Edits to an antibody Fv against a Crinkler effector domain

A histidine near the end of the target chain was the landmark of this site, lying in a loop with a phenylalanine and a methionine that both antibody chains reached. The target was the Crinkler effector protein N-terminal domain-containing protein of Rickenella mellea, possibly a single domain of it. All structures and binding effects described here, however reasonable they look, were computed and not measured.

Target sequence: MATPVGLIAHLPGEEEPFYVEVDLSALISGLKSKVQEARKHTALNGVHPDDLNLWKLEPPMRTVDLCARLSEMDISEFGVEMPSEDPVLNWFPTQPTSCVHFVVELGHFM

Starting Fv: VH: QVQLVQSGSEVKKPGASVTVSCKASGYIFTFTYVHWVRQAPGQGLEWIGWIRVLNSEANYGQKFEDRVSMTRETSISTAYMELRSLRSDDTAVYYCLTVLFSDDGIFSYWGQGTLVTVSS VL: DIQMTQSPSTLSASVGDRVTITCRASQTVSDSLAWYQQKPGKAPNILIYKADFLANGVPARFSGGGSGTEFTLTISGLQPDDFATYYCQQSYSSPSTFGQGTKVEIK

Heavy- and light-chain residues carry the prefixes H: and L: and are numbered sequentially along each chain. Target residues have no prefix. Each round applied script-chosen edits to the best design so far, called the reference.

In round 1, L:S91->F in CDR-L3 made the modelled interaction much weaker. The serine had hydrogen-bonded to the backbone of F109 and rested against M110, whereas the variant could not be placed reliably on the target. A phenyl ring cannot make that bond and was probably too large for the space.

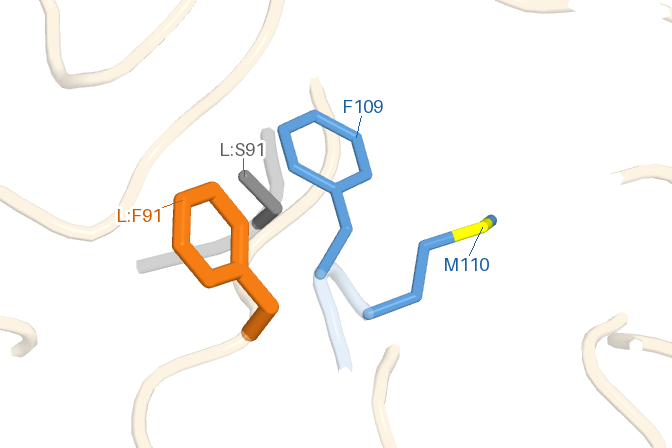
L:S91->F beside F109 and M110, with the old side chain gray, the new one orange and target residues blue. In every panel, a dashed line is a polar contact in that particular model; the text goes by what most predictions agree on, which may be fewer bonds.

Round 2 combined H:F101->G, L:Y49->F and L:F53->Y, and ranked far worse, with no dependable binding mode. H:F101 of CDR-H3 had lain among L11, L44, L52 and L106. Framework residue L:Y49 had hydrogen-bonded to the N45 backbone, and L:F53 of CDR-L2 had covered N45 and G46. Emptying the leucine cluster was a likely cause, although the edits were not separated.

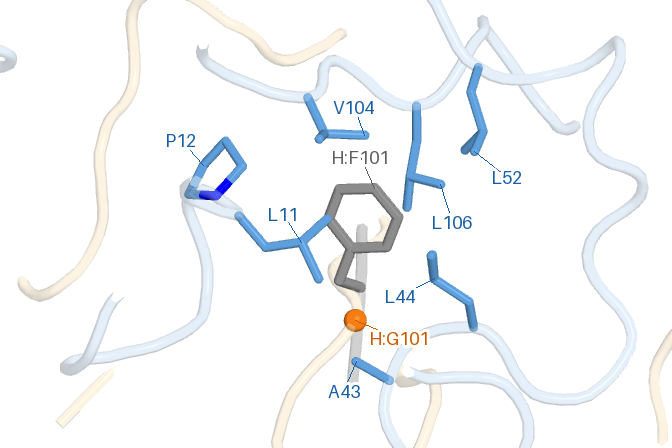
H:F101->G with L11, L44, L52 and L106.

H:T32->R, H:G105->I and L:Q89->M, in round 3, were strongly disfavored by the calculation. H:T32 had made no stable target contact and L:Q89 had only grazed M110, but H:G105 had formed a main-chain hydrogen bond with T42. The variant's position was uncertain. A branched side chain may have disrupted this close backbone approach, though either other edit could have contributed.

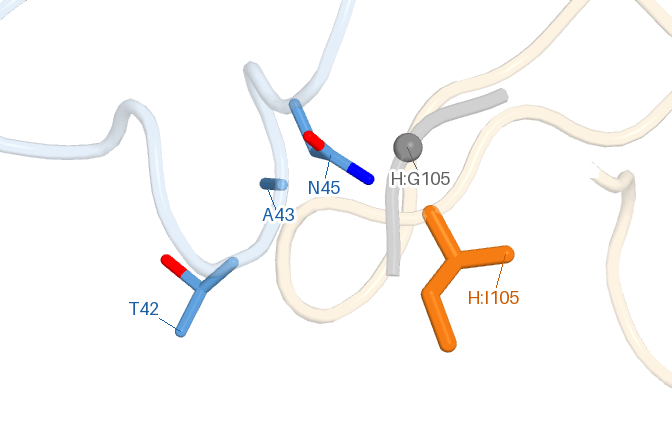
H:G105->I near T42, A43 and N45, with the variant overlaid on the earlier design's pose.

Round 4 paired H:L54->A with L:S91->G, and predicted binding was greatly improved. In CDR-H2, the alanine kept the leucine's contact with W55 but no longer reached I75, while H:F31 gained a contact with W55. The glycine gave up the hydrogen bond to F109 and only brushed F109 and M110. Smaller residues may have let the Fv seat more comfortably, but neither could be credited alone. Both edits entered the reference.

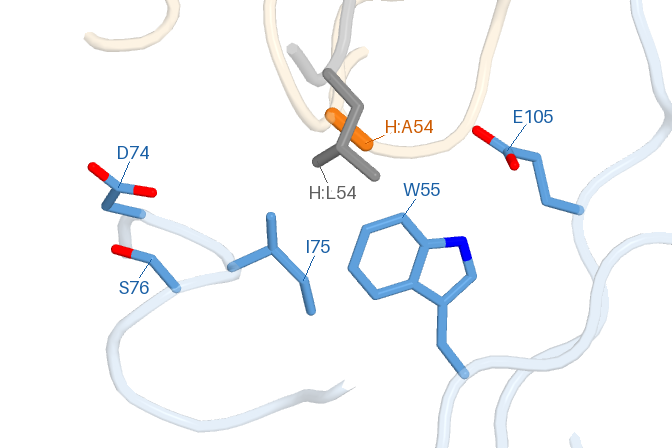
H:L54->A with W55, I75 and neighboring target residues.

With H:I28->T, H:Y33->F and H:D103->P in round 5, the modelled interaction got stronger. In CDR-H1, threonine made lighter contact with P12 and L70 than isoleucine had. H:F33 lost the tyrosine's hydrogen bond to N53 but stayed against E105, G107 and H108. The proline, like the aspartate, only skimmed T42 and A43. Elsewhere, H:T30 reached L70, H:F101 reached P12, and H:D104 switched to bonding N45 through its backbone. Proline may have steadied CDR-H3, but the gain belonged to the set, and all three edits were carried forward.

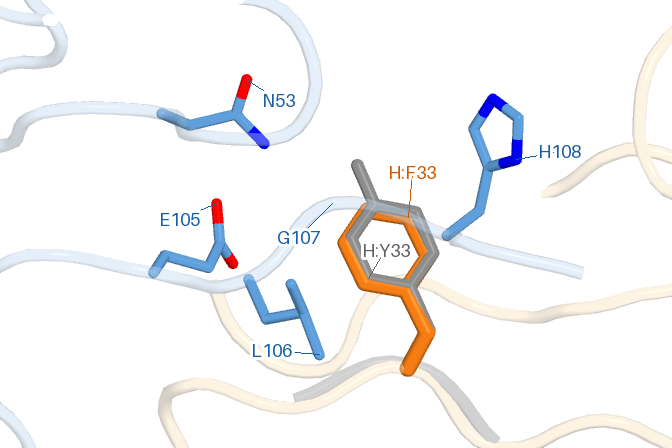
H:Y33->F with N53, E105, G107 and H108.

Predicted binding was essentially unchanged by L:Y49->H in round 6. Histidine stayed against G46 but lost the tyrosine's bond to the N45 backbone and its contact with F109, while H:F33 picked up L106. Those tyrosine contacts therefore seemed dispensable, at least with another ring in place. The reference kept its tyrosine.

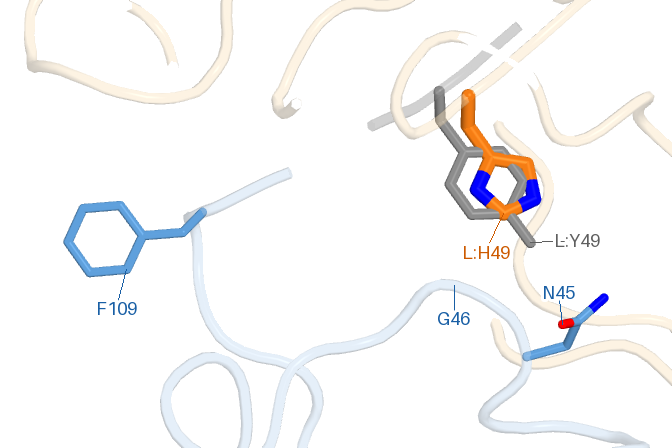
L:Y49->H with N45, G46 and F109.

Round 7 introduced H:F31->Y and L:D31->E and ranked far worse, leaving no trustworthy model of the complex. H:F31 had occupied a largely nonpolar patch formed by P12, W55, L70, I75 and V103, with E105 alongside. L:D31 of CDR-L1 had hydrogen-bonded to H48. An added hydroxyl could have been crowded in that patch, and the longer acid could have fitted poorly at H48.

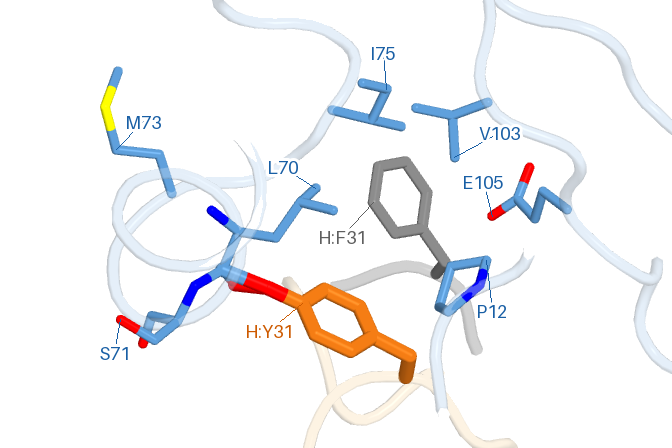
H:F31->Y with P12, L70, I75, V103 and E105.

The calculation heavily disfavored round 8, comprising H:F33->Y, H:A54->F and H:F101->Y, and settled on no clear arrangement. Tyrosine at H:33 had been accommodated in earlier references, so suspicion fell on the other edits. One put a large ring where alanine had met W55, and the other brought a polar group to the leucine cluster.

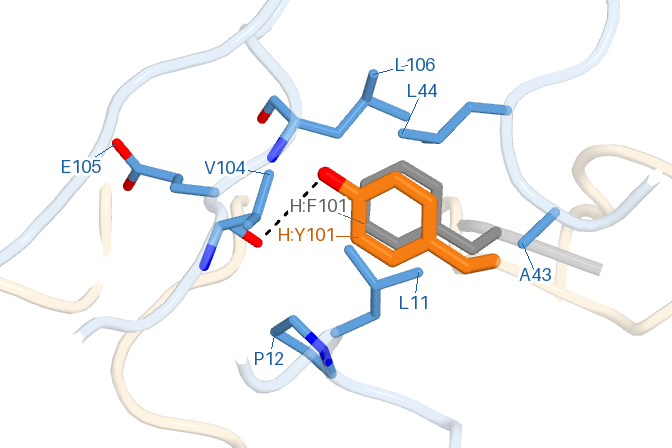
H:F101->Y with L11, P12, L44 and L106.

H:R52->L, the only edit of round 9, sharply reduced predicted binding. This CDR-H2 arginine had formed salt bridges with E81 and E105, and without it the Fv had no well-defined placement. Leucine offers neither the charge nor the reach to pair with these glutamates, which suggested that the charge pairing anchored the interface.

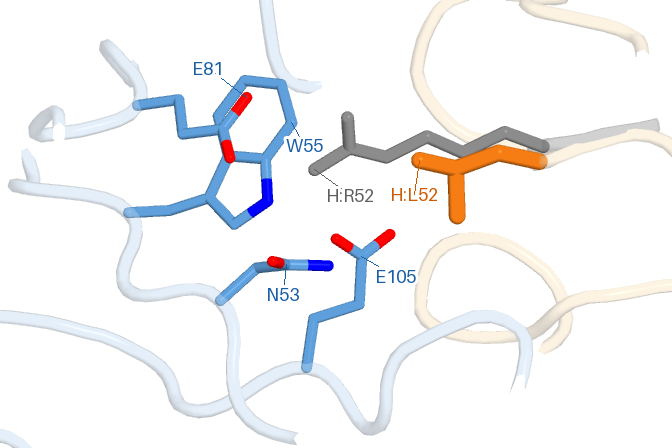
H:R52->L near W55, E81 and E105, with the variant superimposed on the earlier design's pose.

Round 10, with H:F33->T and L:D31->N, ranked about level with the reference and was not adopted. Threonine still touched H108 but left E105 and G107, and asparagine did not maintain the aspartate's bond to H48. Hydrogen bonds from H:T74 to D74 and from H:D104 to N45 also disappeared. Neither the ring nor the acid appeared essential, though the contacts did not explain why so many losses cost so little.

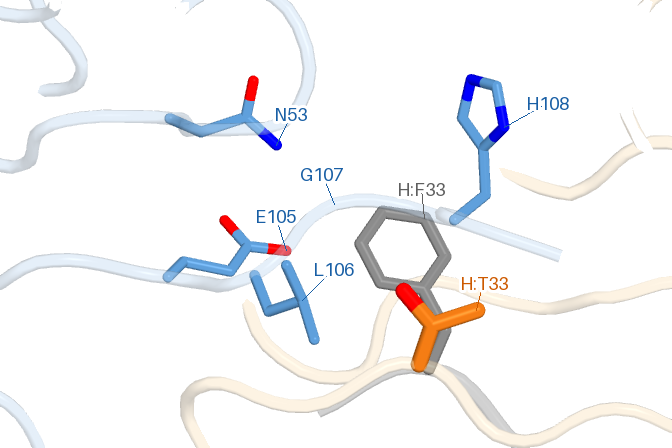
H:F33->T with E105, G107 and H108.

In round 11, H:S102->L left the modelled interaction much as it was. The serine had lightly touched T42 and A43, and the leucine grazed only A43. H:F101 lost P12, and H:D104 lost its bond to N45. This CDR-H3 side chain apparently found little surface to bury, and serine was retained.

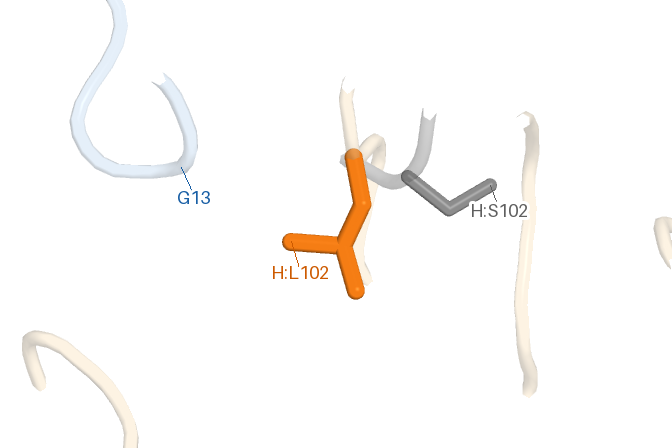
H:S102->L with G13.

Predicted binding was improved in round 12 by H:F31->L. Leucine kept the contacts with P12, L70, I75 and V103 and released W55 and E105. Nearby, H:T28 settled against L70, while H:T30 gained a contact with D74 and a hydrogen bond to the I75 backbone. The smaller hydrophobic residue plausibly still filled the patch while letting CDR-H1 draw closer. This variant became the reference.

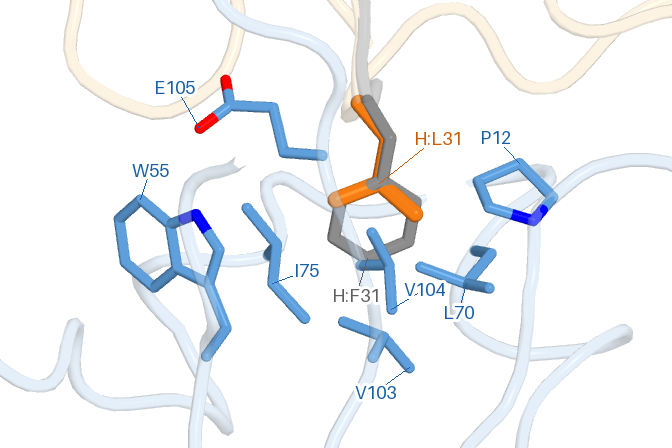
H:F31->L with P12, W55, L70, I75 and V103.

Round 13 restored the original leucine through H:A54->L and ranked worse. Both residues touched W55, but only alanine made a backbone hydrogen bond to S76. H:T30 also lost its contacts with L70 and D74 and its bond to I75. Extra bulk here seemed to hold the neighboring loop away from the target, in keeping with rounds 4 and 8.

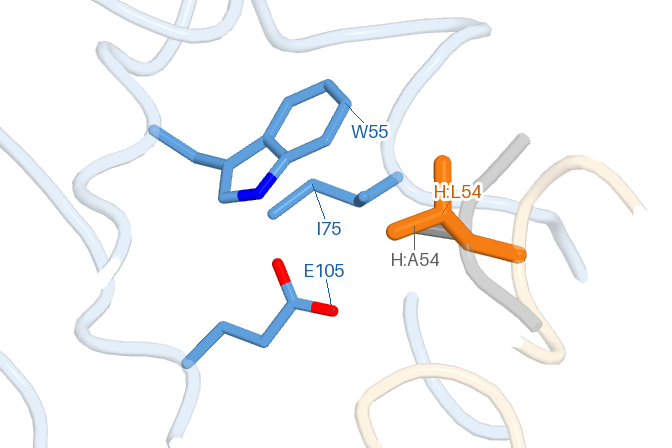
H:A54->L with W55, I75 and E105.

The modelled interaction became far weaker in round 14, under H:H35->R, H:G105->I and L:Y49->T. H:H35 of CDR-H1 had bonded to the H108 backbone and lain against H108 and M110, a setting probably too tight for arginine. The other edits disturbed residues that bonded to T42 and N45. No credible complex emerged, as in the earlier round containing H:G105->I, and the cause could not be assigned.

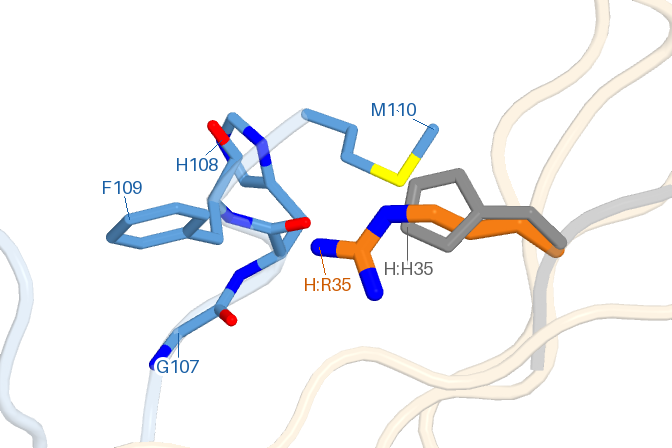
H:H35->R near H108, F109 and M110, with the variant overlaid on the earlier design's pose.

Round 15 joined H:F101->Y to L:Y49->V, and predicted binding was greatly reduced. The new tyrosine kept L11, P12 and L106 and reached A43, but lost L44, L52 and V104, as though its hydroxyl kept the ring out of the deeper part of the cluster. Valine held none of the contacts of L:Y49 with N45, G46 and F109. Smaller shifts included loss of the bond from H:A54 to S76. Either edit, or both, could have been responsible.

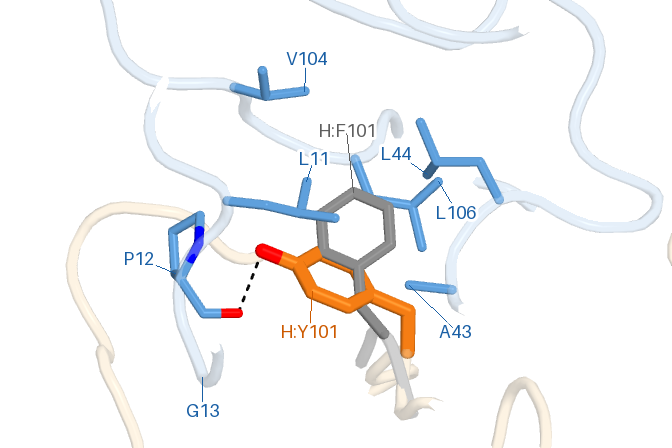
H:F101->Y with L11, P12, A43, L44, V104 and L106.

H:F33->L, L:D31->N and L:K50->E made up round 16, which ranked far worse and could not be positioned with any certainty. L:K50 of CDR-L2 had lain against H48 and F109 and formed a salt bridge with D51, which glutamate would be expected to repel. Because round 10 had tolerated L:D31->N and a smaller residue at H:33, the charge reversal was the likeliest cause.

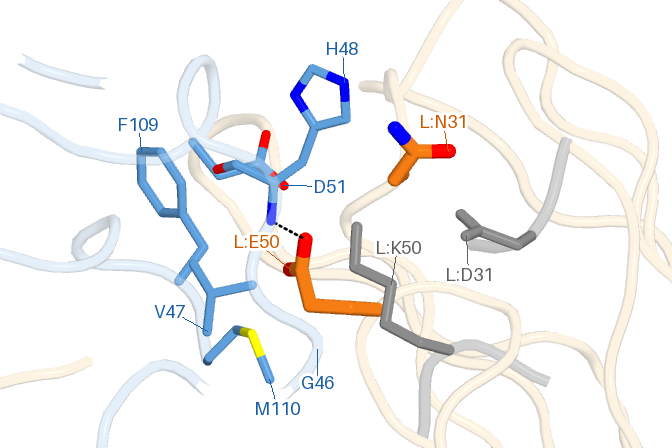
L:K50->E and L:D31->N with H48, D51 and F109.

Round 17 tested H:W50->F, which the calculation neither favored nor disfavored. Both rings rested on H108, although the bond from H:A54 to S76 was lost in the variant. A smaller aromatic residue appeared sufficient at this CDR-H2 position, and tryptophan stayed in the reference.

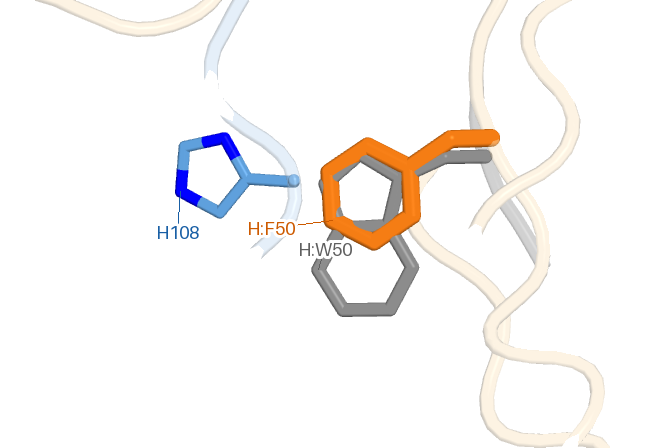
H:W50->F with H108.

In round 18, H:T30->S together with L:F53->S weakened the modelled interaction. The threonine had touched L70, D74 and I75 and bonded to the I75 backbone, whereas serine bonded only to the L70 backbone. L:S53 no longer covered N45 and G46. H:T28 gained P12, but H:A54 lost S76 and H:T74 lost its packing against D74. Both edits removed nonpolar surface, which may have accounted for the decline.

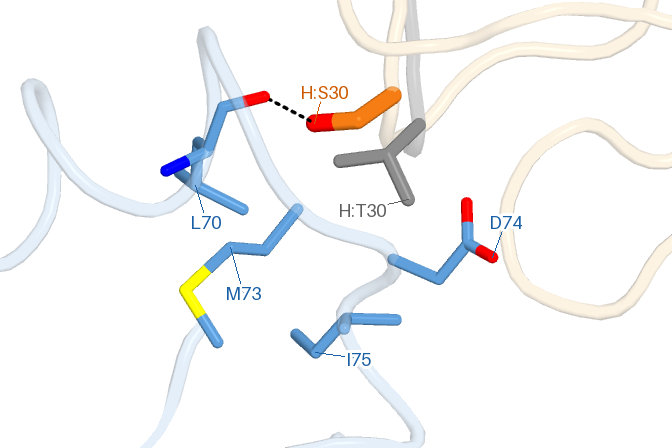
H:T30->S with L70, M73, D74 and I75.

The best design was therefore that of round 12, carrying H:I28->T, H:F31->L, H:Y33->F, H:L54->A, H:D103->P and L:S91->G. It ranked far better than the starting Fv, and its interface was predicted with confidence.

Final Fv: VH: QVQLVQSGSEVKKPGASVTVSCKASGYTFTLTFVHWVRQAPGQGLEWIGWIRVANSEANYGQKFEDRVSMTRETSISTAYMELRSLRSDDTAVYYCLTVLFSPDGIFSYWGQGTLVTVSS VL: DIQMTQSPSTLSASVGDRVTITCRASQTVSDSLAWYQQKPGKAPNILIYKADFLANGVPARFSGGGSGTEFTLTISGLQPDDFATYYCQQGYSSPSTFGQGTKVEIK

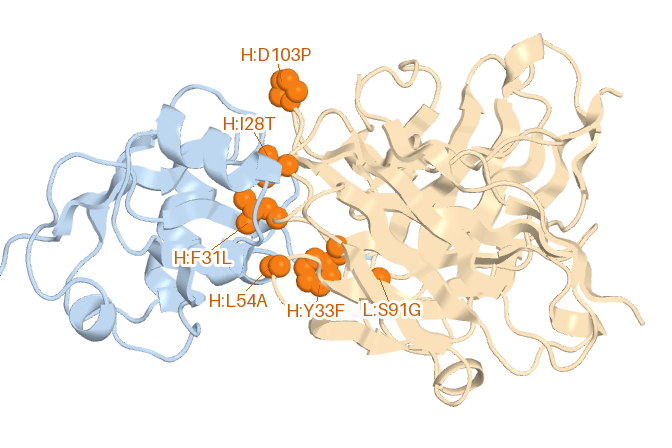
The final complex, with the target pale blue, the binder pale orange and side chains that differ from the start shown as orange spheres.

Overall, the predictions favored modest hydrophobic contacts supported by complementary charges. Single edits gave the clearest evidence: arginine at H:52 facing E81 and E105, leucine over phenylalanine at H:31 against P12, L70, I75 and V103, alanine over leucine at H:54 beside W55, and no large ring at L:91. Combined edits suggested keeping phenylalanine at H:101 in the leucine cluster, lysine at L:50 opposite D51, histidine at H:35 against H108, glycine at H:105 beside T42, threonine at H:30 and rings at L:49 and L:53. There was more latitude at H:33, H:50, H:102 and L:31. The changes to avoid, on these predictions, were added bulk at close approaches, hydroxyls on the rings entering nonpolar patches, and loss of the positive charges facing the target's acidic residues.